A Minibinder Against a Hydroxymyristoyl-ACP Dehydratase

The starting design was a 92-residue minibinder that lay against a hydroxymyristoyl-ACP dehydratase from Burkholderiaceae, holding it with two helices and the edge of a strand. All structures and outcomes described here were computed, and no affinity was measured.

Target sequence: MMTVTGGARCVIRDTVDASHAAIPGHFPGHPVVPAVVLLERVSRAVAQSYAGAAITRIEHVKFVEVLRPGEPFEIVLSIDDDIVSFQCAKDAGSLFASGRLRAEVNAA

Starting binder sequence: SELEEDIEFAKSELRELLKYPLVRKSLKEQGATRFKVEEEDGKVKIGFEADPKKDGPPIYLYRIGLPFNSEEDIKRAIKELTEEAEELLEEQ

The two are predicted to dock like this:
């Protein structure tokens, strides 16, 4: 088992395209990225940043602004033992989501 | 109205979050049996409290709300979101 010692920080740039399957129905005339899609993107970022890592538990998450399709954003991850913290910010630096997760960092 | 649209948006997001497998698993593991909908800085937020008999930190799922211009709008949003969350937890 490889243990990641605290302070490991990763930054992932992303965007959710307007053609994403979850955008239709959310909401006619006011397209937004659903919170569950953001959670999926954070999960993907964790797996990419800490090879083999899978989120096993959400301790808390907070969504403070909507994200529109096509808006670029960053997912900033940090890990200490099995706790992953994330922050999502738009290019202007405004935070729109954050949370604290538990992850299993071993490859299967 | 804009208020009604904002409340329905929040309800839709809450429904999707509570059906998401990782969220359901996390709430179940912490014995989330109560929720709290409250105002903070002109926004409405929702959280879930863990069962006090279980070890572990409480889980909080916030949909920090859209700004509201009046205390009456905030009270309405709190009432409607509380009712929705109670209904969704009973369905589990």

The binder's first helix placed F9, S12, E13 and L17 against a surface that included target F27, V32, A35, F63 and V66. In the following loop, Y20 rested on the target helix bearing V36, L39 and E40. The second helix ran along target residues I55 to I58, while binder Y60 and Y62 made backbone hydrogen bonds to target V61. Every substitution below was made in the binder, and each variant was compared with the incumbent, the best design up to that point.

1. The first variant combined L22T, S26L and I59L. L22 had packed against target I55, T56 and I58, S26 had lain against I58 and hydrogen-bonded to its backbone, and I59 had grazed target I58 and E59. The predicted outcome was a large loss of affinity, and no reliable pose emerged. A smaller side chain at 22 and the missing hydroxyl at 26 were both plausible causes.

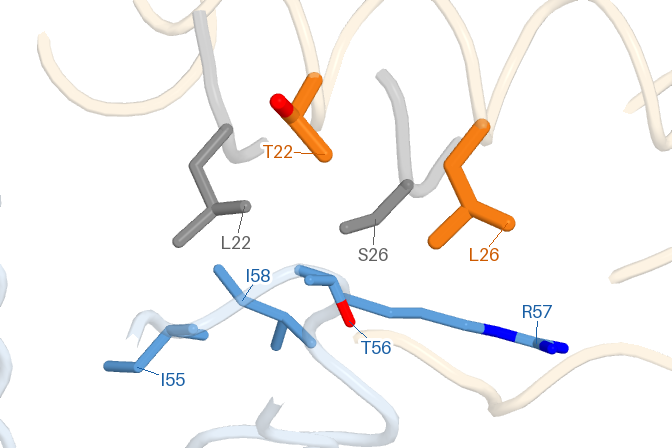
L22T and S26L, with the variant laid onto the earlier design's pose near target I55, T56, R57 and I58; old side chains are gray, new ones orange and target residues blue. Here and below, any dashes link polar atoms that lie close in one sampled model; the text follows the consensus of the predictions, so the two can differ.

2. I64F enlarged a strand residue that had only brushed target F63. This form of the binder was predicted to grip about as tightly, and the incumbent stayed. The new ring merely skimmed target V64, apparently finding no pocket to fill.

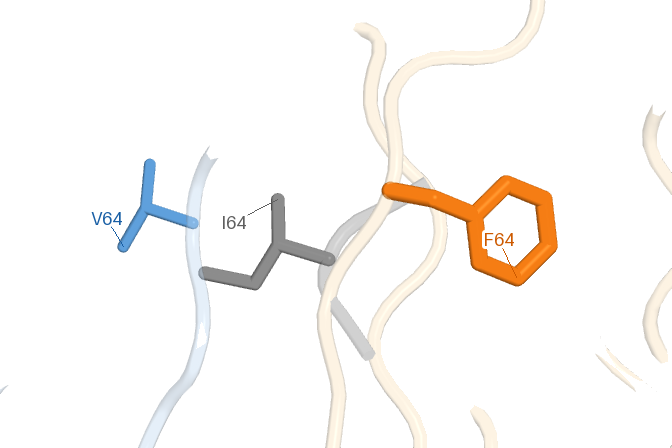
I64F beside target V64, with the old binder laid onto the new pose.

3. S12T added a methyl group to a residue lying against target F27. The modelled interaction was essentially unaffected, and the substitution was not kept. Threonine met the same ring, suggesting that either small side chain served.

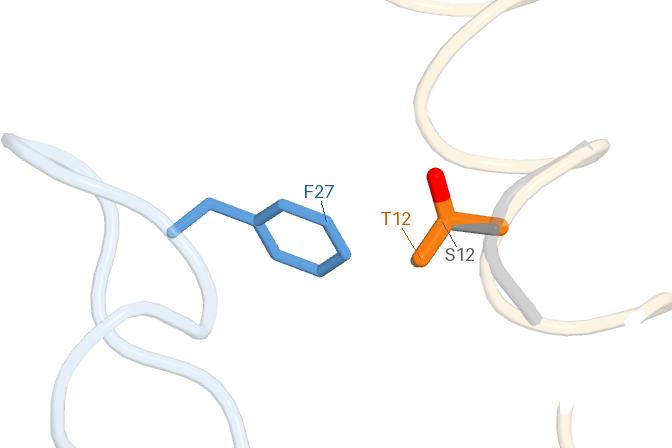
S12T beside target F27.

4. L17F replaced a leucine that had packed against target A35 and F63. The prediction was little change in affinity, so leucine remained. Phenylalanine kept F63 and exchanged A35 for target L39 and V61. This nonpolar patch seemed to accept either shape without rewarding extra bulk.

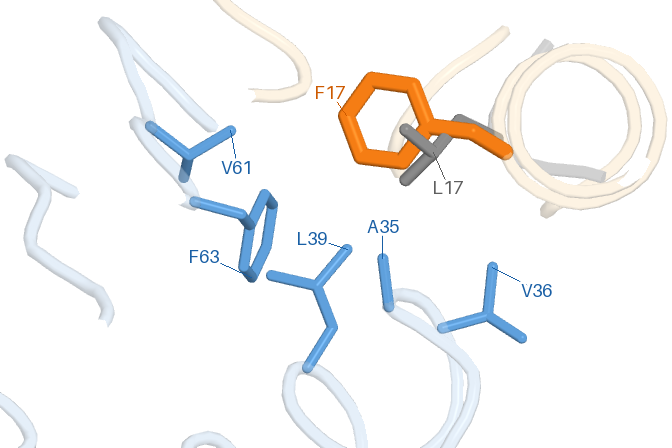
L17F with target A35, V36, L39, V61 and F63.

5. G56D, Y60N and L61W were made together. G56 had no lasting target contact, Y60 had paired its backbone with target V61, and L61 had lightly touched that valine. The variant was expected to hold the target about as tightly and was not adopted. D56 stayed clear of the target, N60 bonded to the backbone of target E59, and W61 took over the pairing with V61. Main-chain bonding had shifted but survived, which may explain the tolerance.

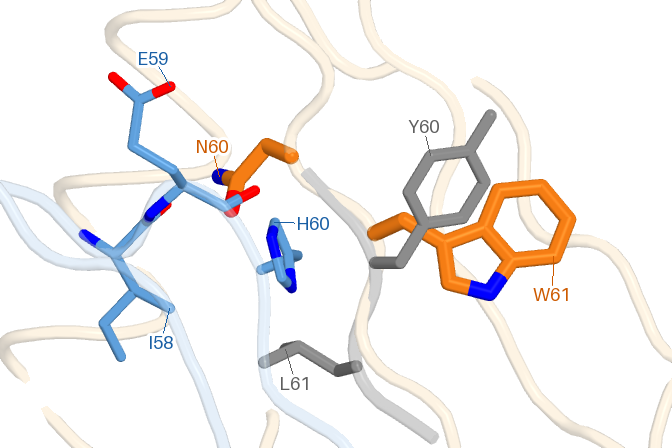
Y60N and L61W near target I58, E59 and H60, with the old binder laid onto the new pose.

6. This variant carried V23K, E29D and K43E. V23 had grazed target L39 and I58, E29 had grazed target T56 and R57, and K43 had no persistent contact. The computed interaction suffered severely, leaving no dependable pose. A lysine charge beside nonpolar L39 and I58 may have been costly, although the other substitutions could have contributed.

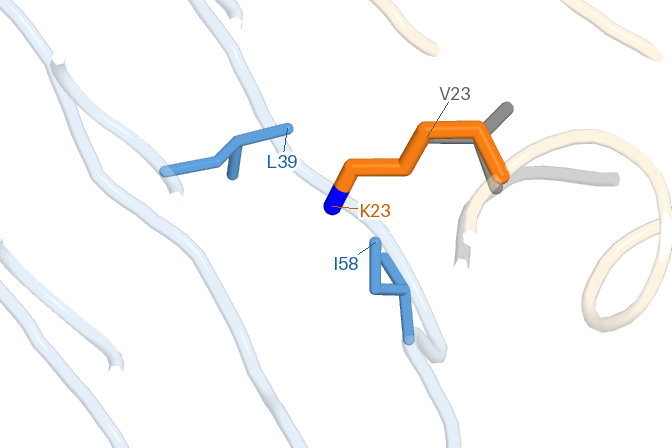
V23K near target L39 and I58, with the variant laid onto the earlier design's pose.

7. E16L, Y20W and L22G came next. E16 had made slight contact with target H26, P34 and V36, Y20 had covered target V36, L39 and E40, and L22 had rested on target I55, T56 and I58. Predicted affinity fell sharply, and the binder could not be placed with confidence. Glycine removed the leucine's packing surface and tends to destabilize helices, but its share of the loss was not isolated.

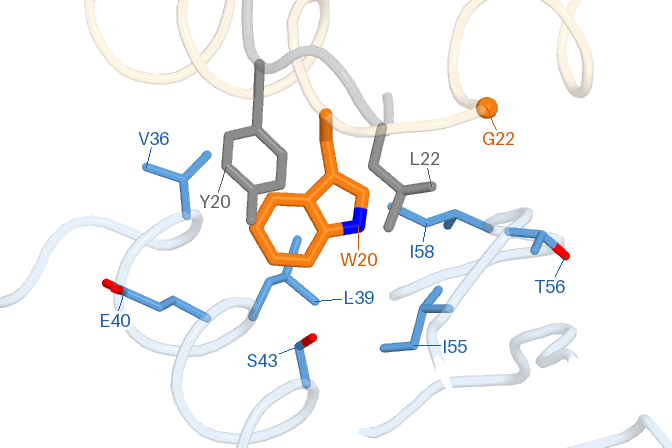
Y20W and L22G with target V36, L39, E40, S43, I55, T56 and I58.

8. L22E alone changed the leucine on target I55, T56 and I58. This form was predicted to grip far less tightly and had no trustworthy pose. A carboxylate probably could not pay the cost of shedding water between the isoleucines. A change at 22 was thus sufficient to upset the modelled complex.

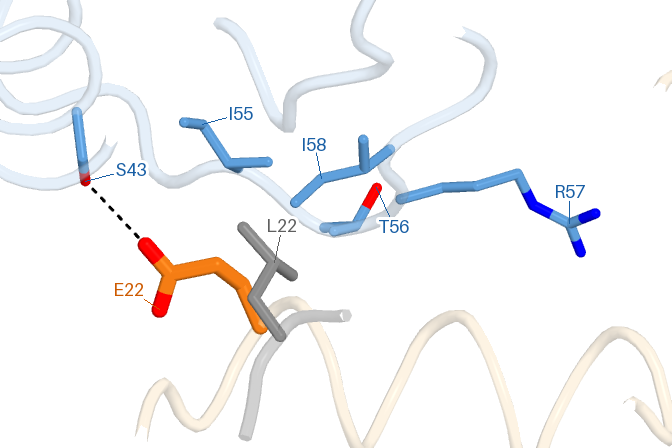
L22E with target S43, I55, T56, R57 and I58.

9. L61I, Y62L and R63E altered consecutive strand positions. L61 had brushed target V61, Y62 had paired with its backbone, and R63 had brushed target F63. The predicted interaction benefited, and the variant became the incumbent, carrying all three substitutions forward. I61 lightly touched target V61 and F63, and L62 gave up the backbone bond and grazed F63. E63 paired with the F63 backbone and packed against target V64. The strand may have settled better, perhaps helped by removing a positive charge near target K62, but no single substitution could be credited.

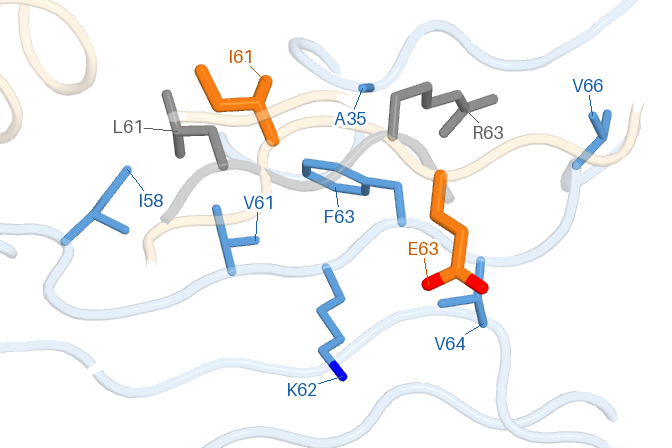
R63E and L61I with target A35, I58, V61, K62, F63, V64 and V66.

10. L22F put a ring in place of the leucine, which in the incumbent touched target I55, T56, R57 and I58. The predicted outcome was a loss of affinity, and the variant was set aside. F22 retained only I55 and I58. Binder F9 gained contact with target H26 and binder V23 with I58, but binder E16 lost H26 and binder L17 lost target F63. Nonpolar character was evidently not enough, and the ring may have nudged the helices out of position.

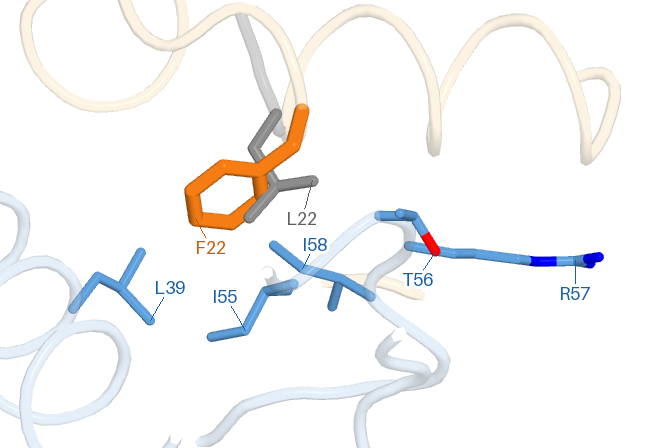
L22F with target L39, I55, T56, R57 and I58.

11. F9L, E29R and P58E were combined. F9 had packed against target F27 and V66, E29 had skimmed target T56 and R57, and P58 had skimmed target H60. This form was predicted to grip less tightly and was dropped. L9 reached only F27, E58 made no lasting contact, and R29 lay against the like-charged R57. Binder K25 also lost its bond to the T56 backbone, and binder Q30 its packing on R57. Reduced nonpolar contact and charge repulsion were both likely contributors.

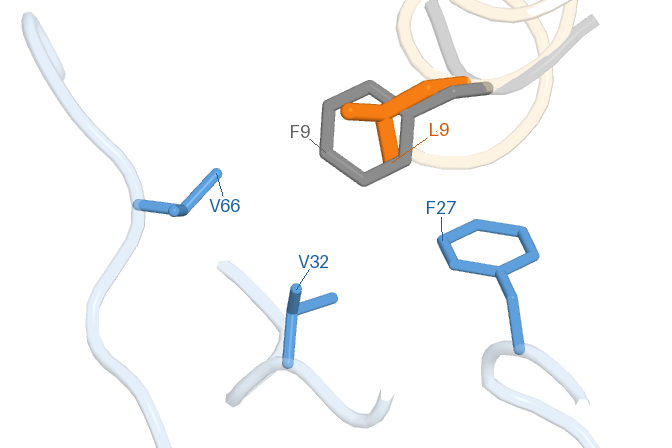
F9L with target F27, V32 and V66.

12. L66F changed a strand residue with no steady hold on the target. The computed interaction benefited greatly, and this variant became the incumbent. F66 likewise stayed off the target, so direct contact did not explain the gain. Nearby, binder L62 now packed against target V61 and F63, while binder E63 gained a hydrogen bond to target H60 and lost its packing on V64. The ring may have seated the strand better from within the binder.

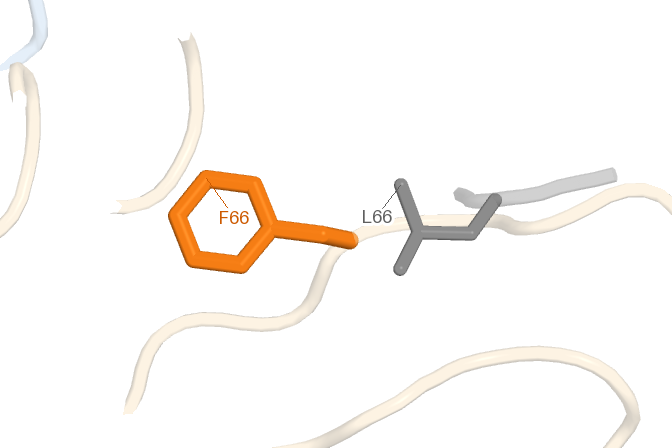
L66F, with the old binder laid onto the new pose and no target residue close enough to be drawn.

13. Y20H exchanged the ring lying on target V36, L39 and E40. Predicted affinity hardly changed, and tyrosine was retained. Histidine still packed against V36 and L39 and hydrogen-bonded to E40, while binder E16 gained contact with V36. Either polar ring seemed suited to this partly nonpolar, partly charged site.

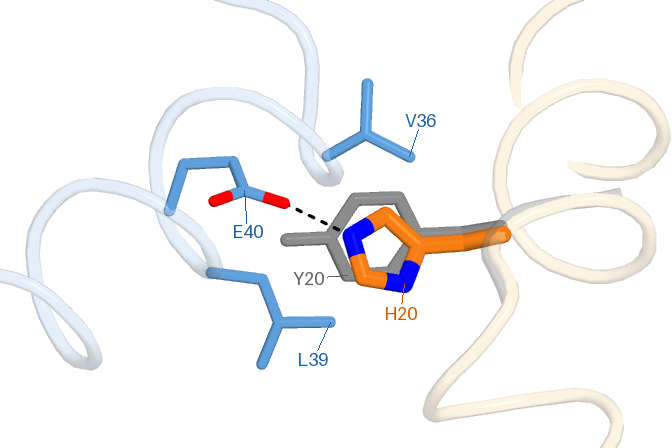
Y20H with target V36, L39 and E40.

14. This variant joined L22Q, E63V and I64L. L22 had covered target I55 to I58, and I64 had packed against target F63. E63 had hydrogen-bonded to target H60, lain against K62 and paired with the backbone of V61 and F63. The variant was predicted to grip far less tightly, with no credible pose, and was discarded. A polar residue at 22 echoed variant 8, and valine could not supply the side-chain bond to H60, so either might have been responsible.

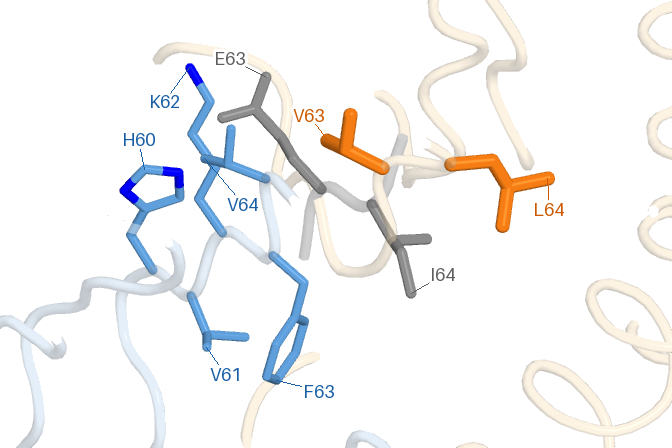
E63V and I64L near target H60, V61, K62, F63 and V64, with the variant laid onto the earlier design's pose.

15. F9L, S26W and G65V were introduced together. F9 had packed against target F27, V32 and V66, S26 had touched and hydrogen-bonded to target I58, and G65 had paired with the backbone of target F63. The modelled interaction suffered badly, and the incumbent stood. W26 spread across target I58 to V61, bonding to the I58 and E59 backbone, and salt bridges joined binder E29 to target R57 and binder E63 to target K62. However, L9 again held only F27, and V65 lost the backbone pairing and just grazed target V64. Binder E16 left target H26, and binder L22 left R57. The added contacts apparently could not make up for those lost.

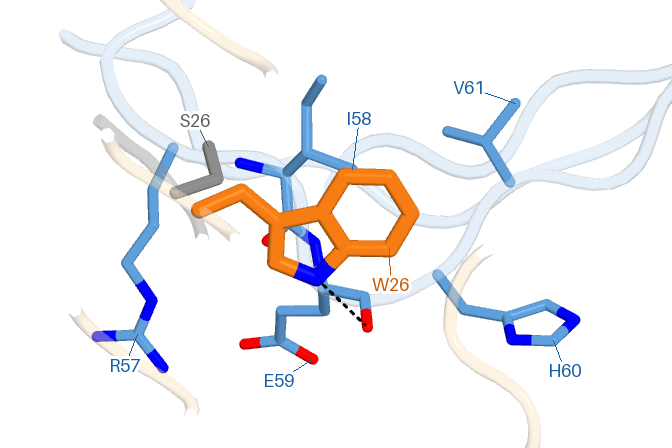
S26W with target R57, I58, E59, H60 and V61.

16. T82S trimmed a residue in the third helix that had no regular contact with the target. The prediction was essentially unchanged affinity, and the incumbent stayed. Serine also remained off the interface, which probably explained the indifference.

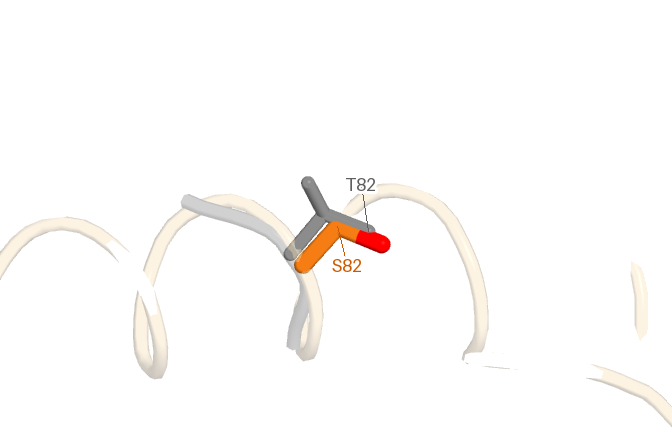
T82S, with no target residue close enough to be drawn.

The best design overall was variant 12, which carried L61I, Y62L, R63E and L66F. Its interface was modelled with confidence, and its predicted binding was far better than that of the starting design.

Final binder sequence: SELEEDIEFAKSELRELLKYPLVRKSLKEQGATRFKVEEEDGKVKIGFEADPKKDGPPIYILEIGFPFNSEEDIKRAIKELTEEAEELLEEQ

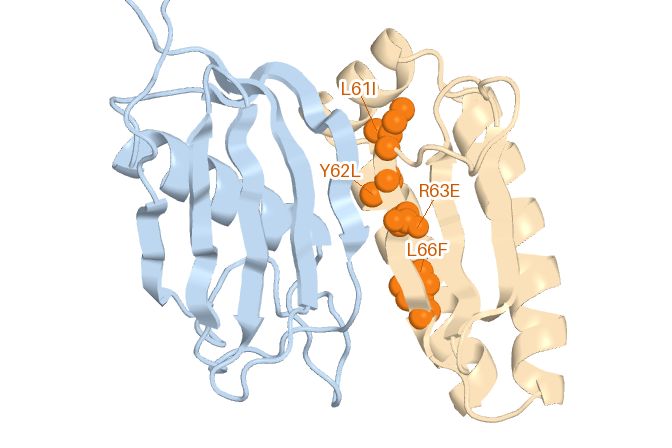
The whole final complex, with the target pale blue, the binder pale orange and the side chains that differ from the start shown as orange spheres.

For this target, the predictions favored nonpolar anchors alongside a well-paired strand edge. Binder position 22, on target I55 to I58, did best with leucine: glutamate and phenylalanine each lowered predicted affinity alone, as did combinations containing threonine, glycine or glutamine. Position 17 accepted leucine or phenylalanine against target F63, position 20 tyrosine or histidine beside target E40, and position 12 serine or threonine against target F27. Phenylalanine at 9 and a small hydrogen-bonding serine at 26 appeared worth keeping, although they were changed only in combinations.

Along the strand, the favored design paired the backbone of binder I61, E63 and G65 with target V61 and F63. It set nonpolar L62 and I64 against target F63, directed the E63 carboxylate toward target H60, and had phenylalanine at 66, outside the direct interface. The predictions argued most clearly against charge or aromatic bulk at 22. Less certainly, they argued against lysine at 23, a positive charge facing target R57, and a branched side chain at 65.